The target is a bacterial carrier domain-containing protein.

Target sequence: MNDEAILERLQEIMADVFDEDDLVVTRDTTAEDVEEWDSLSHIRLMVAIEREFNVKFTNAEIESLESVGDLVDKLKAKTS

Starting nanobody, numbered sequentially like the target: QVQLVESGGGLVQAGGSLRLSCAASGSISSINAMGWYRQAPGKQRDFLAVINSGGSTDYADSVKGRFTISRDNAKNTAYLQMNSLKVEDTAVYYCAAVVGSNVWREYWGQGTQVTVSS

The two are predicted to dock like this:
Amino acid sequence: MNDEAILERLQEIMADVFDEDDLVVTRDTTAEDVEEWDSLSHIRLMVAIEREFNVKFTNAEIESLESVGDLVDKLKAKTS
Amino acid sequence: QVQLVESGGGLVQAGGSLRLSCAASGSISSINAMGWYRQAPGKQRDFLAVINSGGSTDYADSVKGRFTISRDNAKNTAYLQMNSLKVEDTAVYYCAAVVGSNVWREYWGQGTQVTVSS
């Protein structure tokens, strides 16, 4: 998948997990930018991402992420 | 740096109960959330339950009323009480934790097998 397709799919997953239909994210979006994105919803989010992309993250990979853009890049690497 | 170890899995008859534990160790400032998911062979990953440091919980619809998540903050441990177990609950059960305020400091365990026989 290309970066734009991955970002669109992530936005759909996040909107569902956060119960926020109007959610818009960019590569620069961080958890601090989204009120509904906290430690509890993050666990739900990462499970949903692994399910929907059929990928598995290592602990080191998760620890390296700081933004939606980092997540897009990691997903691109794992799904190409 | 942080390790999660699941325990309490095993073989149980349908209708039975099992309690899973997930203990966190290592460089831990605080554990802001802990949760559980499972995966059966050939199936997609299923979210089950999550609990934050204040005791707020969320559950997948498929397990509401049968599974209960809890935690012991002093031991950095989460528990999953599973009642009324069914054959379809057979899976590897994994735990997760978010350490500190940075949500990206999330860690996953290696899993514990639960097998429900009829």

All structures and outcomes here are computed, and none has been tested experimentally.

## Design 1: Val98

The first design puts tryptophan in place of the binder's Val98, a CDR3 residue resting on the target's Ser39 and Ile43. Compared with the starting nanobody, it shows a large loss of predicted affinity. No reliable bound arrangement emerges, probably because the indole is too big for this spot.

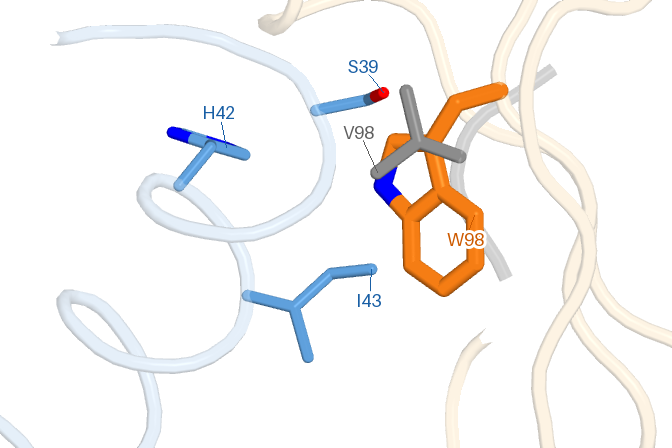
Tryptophan in place of Val98 near Ser39, His42 and Ile43, with the old side chain gray, the new one orange and target residues blue. These views use one predicted model apiece and draw its polar contacts as dashes; the description keeps to bonds found in a majority of the models.

## Design 2: Asp58 and Ala96

Glutamine replaces Asp58 in CDR2, which forms a salt bridge with the target's Arg44, and leucine replaces Ala96, which touches the target's Ile43. Here the pair lowers predicted binding. The pose becomes uncertain, and either the missing charge or the added bulk could be responsible.

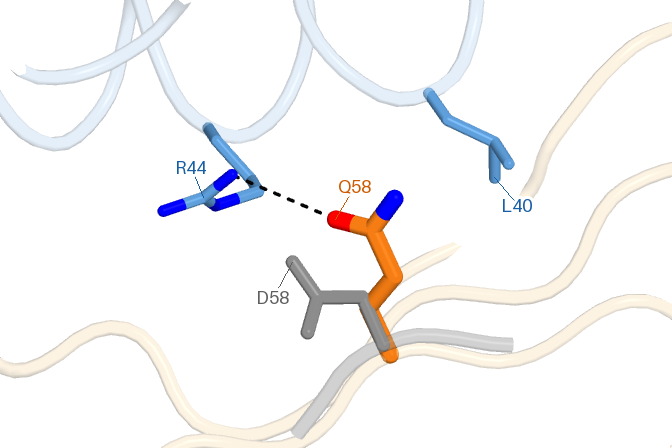
Glutamine in place of Asp58, with the target's Leu40 and Arg44.

## Design 3: Ser56 and Val103

Glutamine replaces Ser56, which grazes the target's Leu40. Threonine replaces Val103, which contacts the target's Asp38 and His42 and hydrogen-bonds to the latter through its backbone. This variant is predicted to perform on par with the starting nanobody and is not kept. Gln56 remains peripheral, while Thr103 keeps His42, reaches the target's Ala31, and loses Asp38 and the hydrogen bond. The similar shapes of threonine and valine may soften the change.

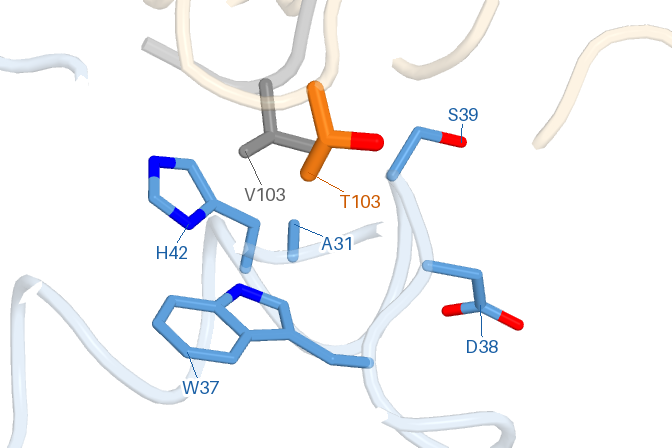
Threonine in place of Val103, with the target's Ala31, Asp38 and His42.

## Design 4: Glu106

Glutamine replaces Glu106 in CDR3, which hydrogen-bonds to the target's His42 and lies against His42, Ile43 and Met46. The predicted verdict is a much improved binder, now the best design so far.

Gln106 gives up that hydrogen bond and Ile43, keeps His42 and Met46, and reaches the target's Ile62. The binder's Trp108 gains hydrogen bonds to the target's Glu50 and the backbone of Phe57. A neutral amide is probably cheaper to bury than a carboxylate on this largely hydrophobic patch.

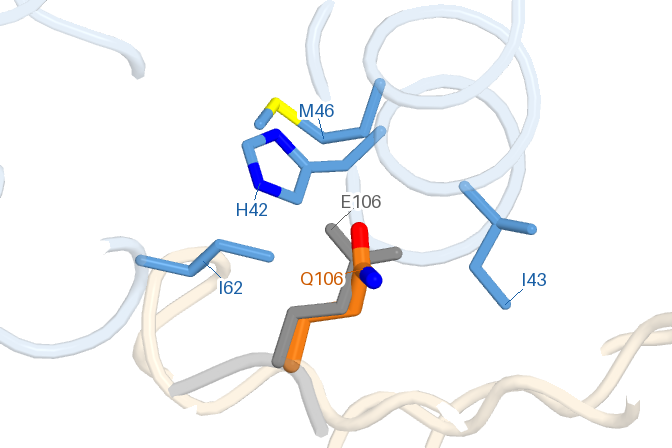
Glutamine in place of Glu106, with the target's His42, Ile43, Met46 and Ile62.

## Design 5: Ala33 and Gly35

With Gln106 carried forward, lysine replaces Ala33 and leucine replaces Gly35, CDR1 residues that touch the target's Ser39 and brush its Ile43, respectively. Compared with the best design so far, predicted affinity falls steeply. No dependable pose is found, suggesting too little room for one or both larger side chains.

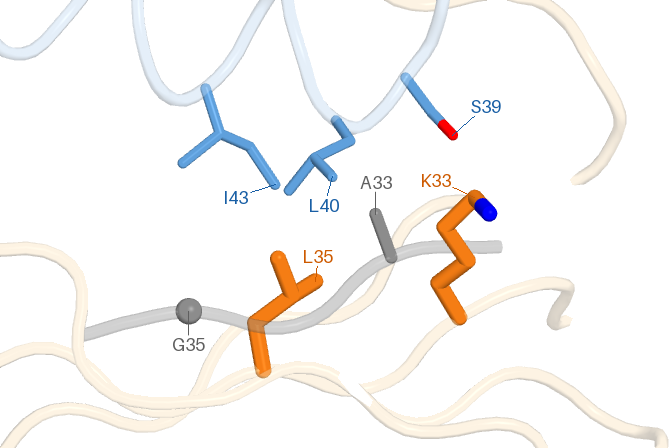
Lysine and leucine in place of Ala33 and Gly35, with the target's Ser39 and Ile43.

## Design 6: Trp104 and Tyr107

Asparagine replaces two CDR3 aromatics. Trp104 covers the target's Trp37, His42, Leu65 and Glu66, while Tyr107 contacts its Asn59 and hydrogen-bonds to Glu63. Here the replacements sharply lower predicted binding. Asn104 makes only a hydrogen bond to the Leu65 backbone, and Asn107 retains only Asn59. Small amides seem unable to supply the packing surface of the rings.

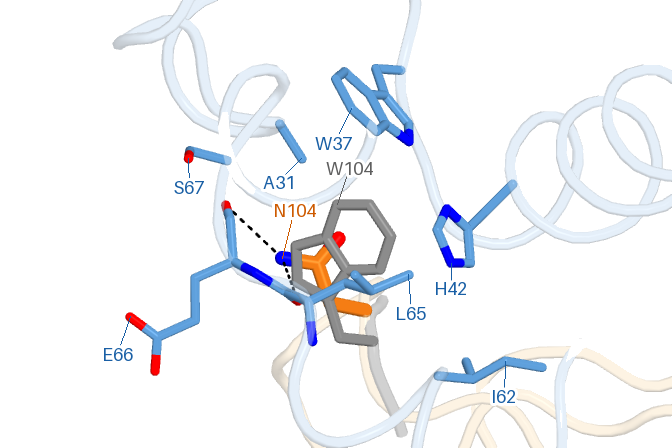
Asparagine in place of Trp104, with the target's Trp37, His42, Leu65 and Glu66.

## Design 7: Gly54 and Arg105

Glutamate replaces Gly54, a CDR2 residue with no lasting target contact, and aspartate replaces Arg105, which skims the target's Glu63. This variant is predicted to outperform the best design so far, and both replacements are kept.

Glu54 still has no partner, and Asp105 brings a like charge near Glu63, so their contacts do not explain the gain. The binder's Trp104 now reaches the target's Met46, which may mean CDR3 sits better.

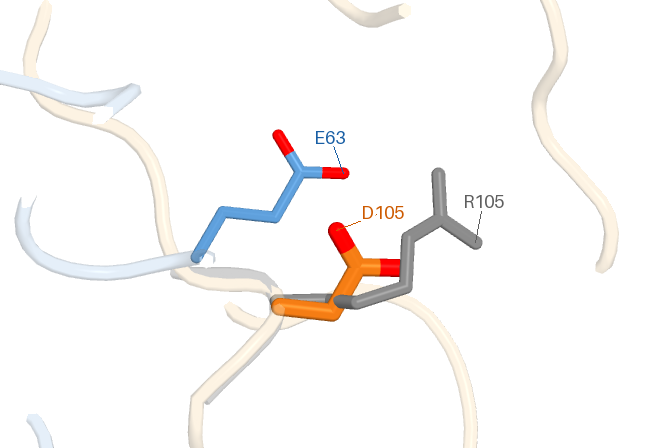
Aspartate in place of Arg105, with the target's Glu63.

## Design 8: Ile51 and Val98

Glutamate replaces Ile51, at the fringe of the target's Leu40, and alanine replaces Val98, on the target's Ser39 and Ile43. The prediction is a badly impaired binder. Glu51 makes no consistent contact, and Ala98 no longer reaches Ile43. Lost hydrophobic packing could be the cause, as could a charge at a position that usually faces the nanobody's core.

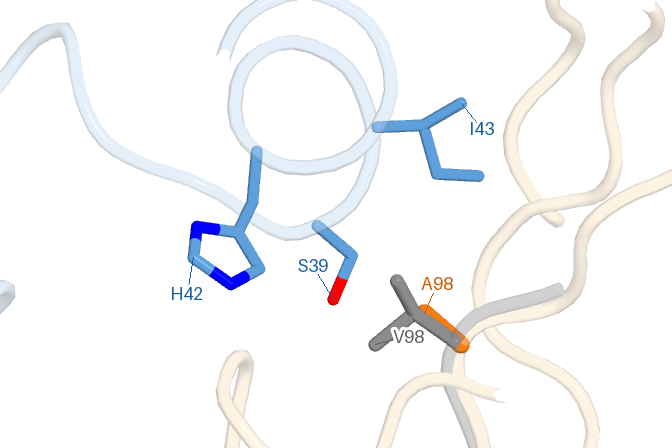
Alanine in place of Val98, with the target's Ser39 and Ile43.

## Design 9: Val98 and Gln106

Leucine replaces Val98, on the target's Ser39 and Ile43, and asparagine replaces Gln106, on its His42, Met46 and Ile62. Relative to the best design so far, the computed loss of affinity is large. Leu98 trades Ile43 for His42, and the shorter Asn106 hydrogen-bonds to His42 but loses Met46. Each gives up a hydrophobic partner, so either may be to blame.

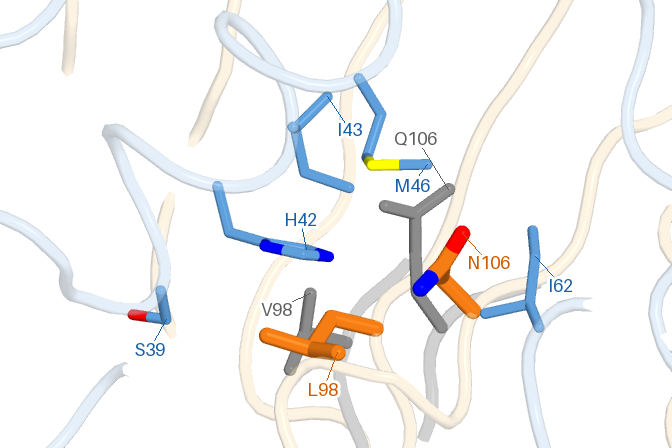
Leucine and asparagine in place of Val98 and Gln106, with the target's His42, Ile43 and Met46.

## Design 10: Ala33 and Val103

Tyrosine replaces Ala33, against the target's Ser39, and threonine replaces Val103, which now contacts the target's Ala31, Asp38 and His42. Here predicted binding drops heavily. The complex has no trustworthy pose. Since Thr103 was tolerated in design 3, I suspect the bulky tyrosine, although the background differs.

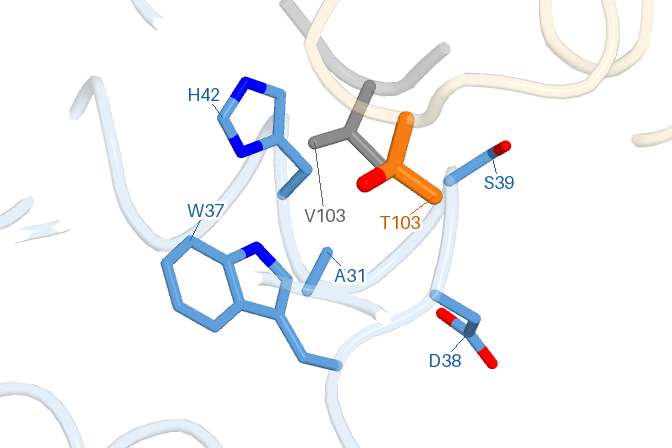
Threonine in place of Val103, with the target's Ala31, Asp38 and His42.

## Design 11: Val98

Isoleucine alone replaces Val98, on the target's Ser39 and Ile43. The variant is predicted to match the best design so far and is not kept. Ile98 holds both contacts and adds the target's His42. Like valine, and unlike leucine, it branches at the beta carbon, which probably preserves the fit.

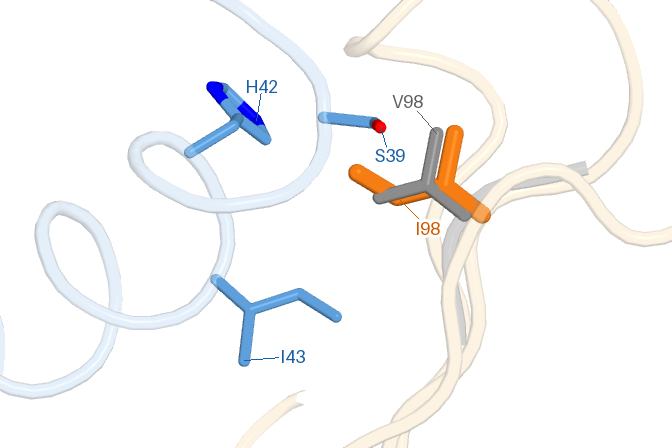
Isoleucine in place of Val98, with the target's Ser39, His42 and Ile43.

## Design 12: Val50

Isoleucine replaces Val50 in CDR2, which sits on the target's Leu40 and Ile43. The computed verdict is a weaker binder. Ile50 adds the target's Arg44, but the binder's Trp104 loses Met46 and its Gln44 loses a hydrogen bond to the target's Arg51 backbone. The extra carbon may nudge the whole nanobody out of position.

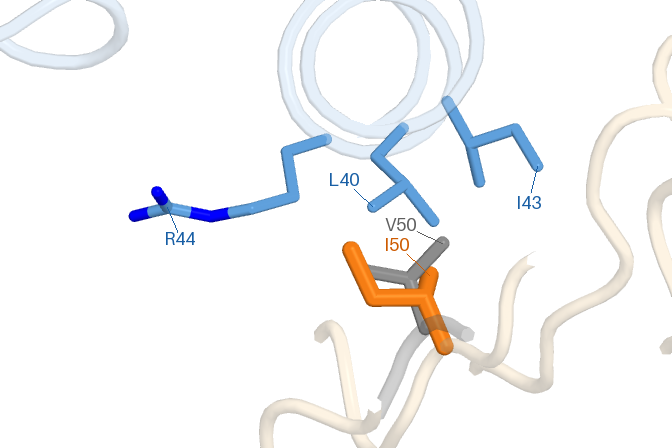
Isoleucine in place of Val50, with the target's Leu40, Ile43 and Arg44.

## Design 13: Asn52

Leucine replaces Asn52, a CDR2 residue against the target's Leu40. Compared with the best design so far, this one loses predicted affinity. Leu52 touches the same residue, so greater hydrophobicity brings no new partner. The binder's Gln44 again loses its hydrogen bond to the Arg51 backbone, but the local contacts offer no clear explanation.

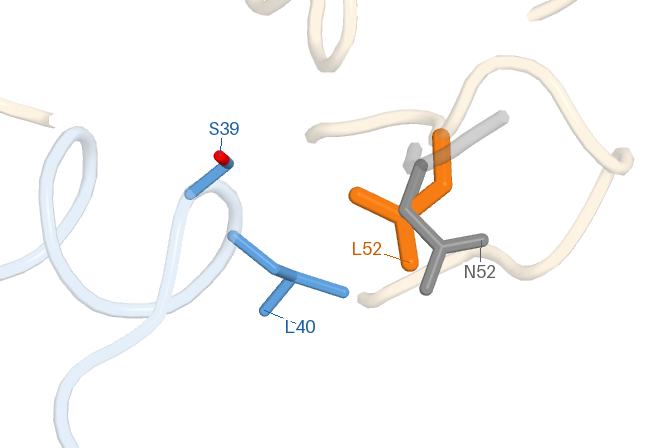
Leucine in place of Asn52, with the target's Ser39 and Leu40.

## Design 14: Asn32 and Ala33

Arginine replaces Asn32, which now only grazes the target's Ser39, and asparagine replaces Ala33, which rests on it. Here the pair greatly lowers predicted binding. The pose is unresolved, as with every enlargement of Ala33 so far. That suggests crowding, though position 33 has never changed alone.

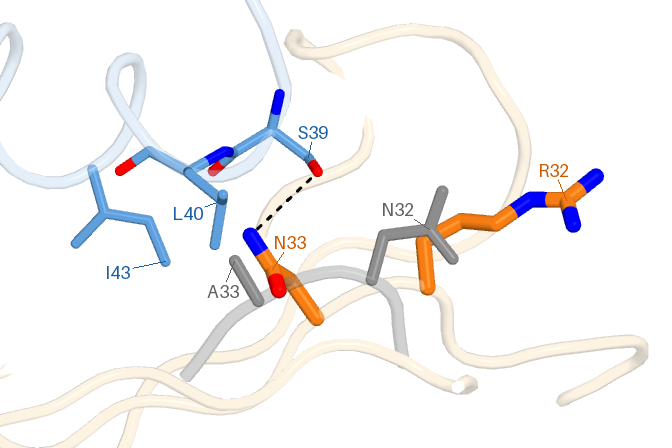
Arginine and asparagine in place of Asn32 and Ala33, with the target's Ser39.

## Design 15: Trp104

Isoleucine replaces Trp104, which spans the target's Trp37, His42, Met46, Leu65 and Glu66. The variant is predicted to perform far worse than the best design so far. Ile104 loses Met46 and Leu65, and the binder's neighboring Val103 lets go of His42. Hydrophobicity alone seems insufficient without the breadth of the indole.

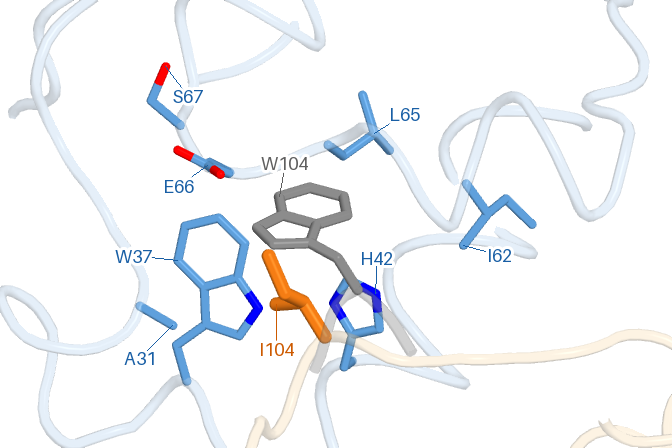
Isoleucine in place of Trp104, with the target's Trp37, His42, Leu65 and Glu66.

## Design 16: Asn32 and Ala96

Histidine replaces Asn32, at the edge of the target's Ser39, and arginine replaces Ala96, on its Ile43. The prediction is a much poorer binder. His32 stays marginal, while Arg96 adds the target's Val47 and a salt bridge to Glu50. Contacts made by the binder's Gln44, Val103 and Trp104 are lost, so the long, charged side chain may disturb more than it contributes.

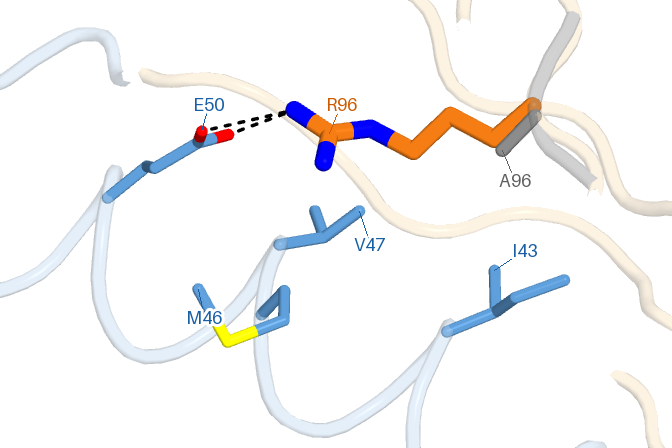
Arginine in place of Ala96, with the target's Ile43, Val47 and Glu50.

## Design 17: Val98

Histidine replaces Val98, on the target's Ser39 and Ile43. Against the best design so far, there is a large loss of modelled affinity. His98 keeps both partners, but the binder's Ala96 loses Ile43, Val103 loses Asp38 and Trp104 loses Met46. A flat, polar ring probably fits poorly and displaces its neighbors.

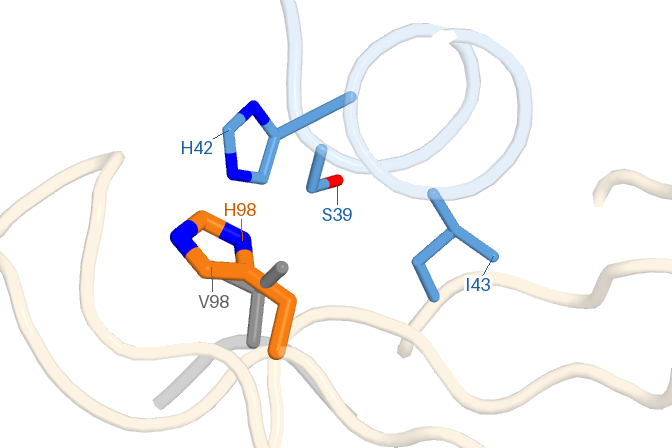
Histidine in place of Val98, with the target's Ser39, His42 and Ile43.

## Design 18: Asn32 and Ser56

Serine replaces Asn32 and isoleucine replaces Ser56, which lightly touch the target's Ser39 and Leu40, respectively. Here the replacements raise predicted binding, and both are kept. The new side chains remain just as peripheral, so the contacts neither explain the gain nor show which one matters.

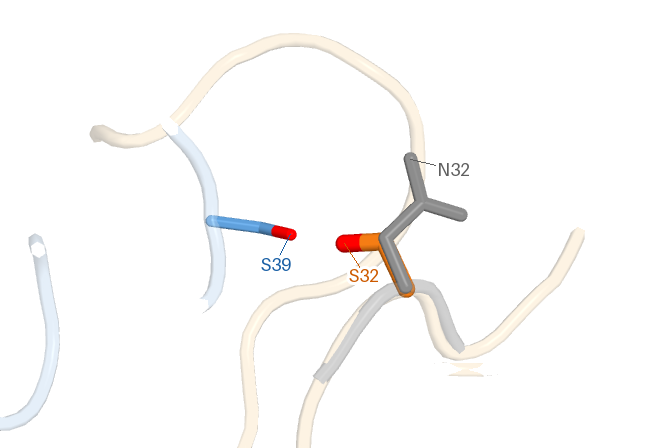
Serine in place of Asn32, with the target's Ser39.

## What the target wants

Design 18 is the best overall, predicted to bind far better than the start. It carries Ser32, Glu54, Ile56, Asp105 and Gln106.

Final sequence: QVQLVESGGGLVQAGGSLRLSCAASGSISSISAMGWYRQAPGKQRDFLAVINSEGITDYADSVKGRFTISRDNAKNTAYLQMNSLKVEDTAVYYCAAVVGSNVWDQYWGQGTQVTVSS

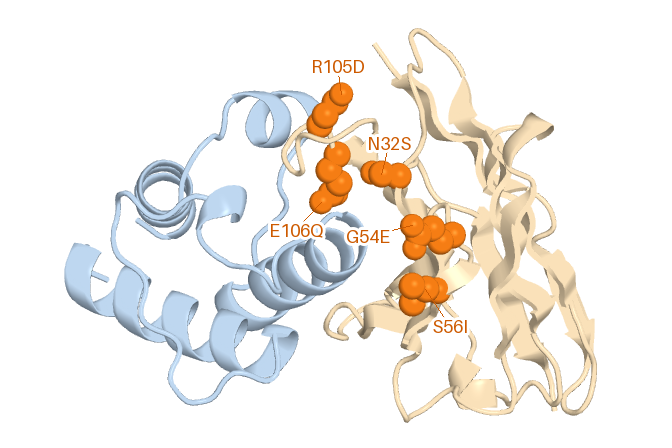
The final complex, with the target pale blue, the binder pale orange and side chains that differ from the start as orange spheres.

The predictions favor close packing along the target's helix from Ser39 to Arg51. In the binder, that means valine or isoleucine at 98 and valine at 50 against Ile43, and probably alanine at 33 and 96. They favor a broad tryptophan at 104 and a neutral glutamine at 106, both over the target's His42 and Met46. Gln106 is the only gain traced to a single replacement.

The modelled interface also keeps salt bridges from the binder's Arg45, Asp46 and Asp58 to the target's Glu50, Arg51 and Arg44, respectively, and Trp108 lies across the target's Met46, Val47 and Ile62. None of these binder residues was changed alone.

The predictions argue against rings at 98, a smaller side chain at 104, a carboxylate at 106, leucine at 52 and extra bulk near Ser39 and Ile43. The remaining gains come from paired replacements at peripheral positions, for reasons the contacts leave open.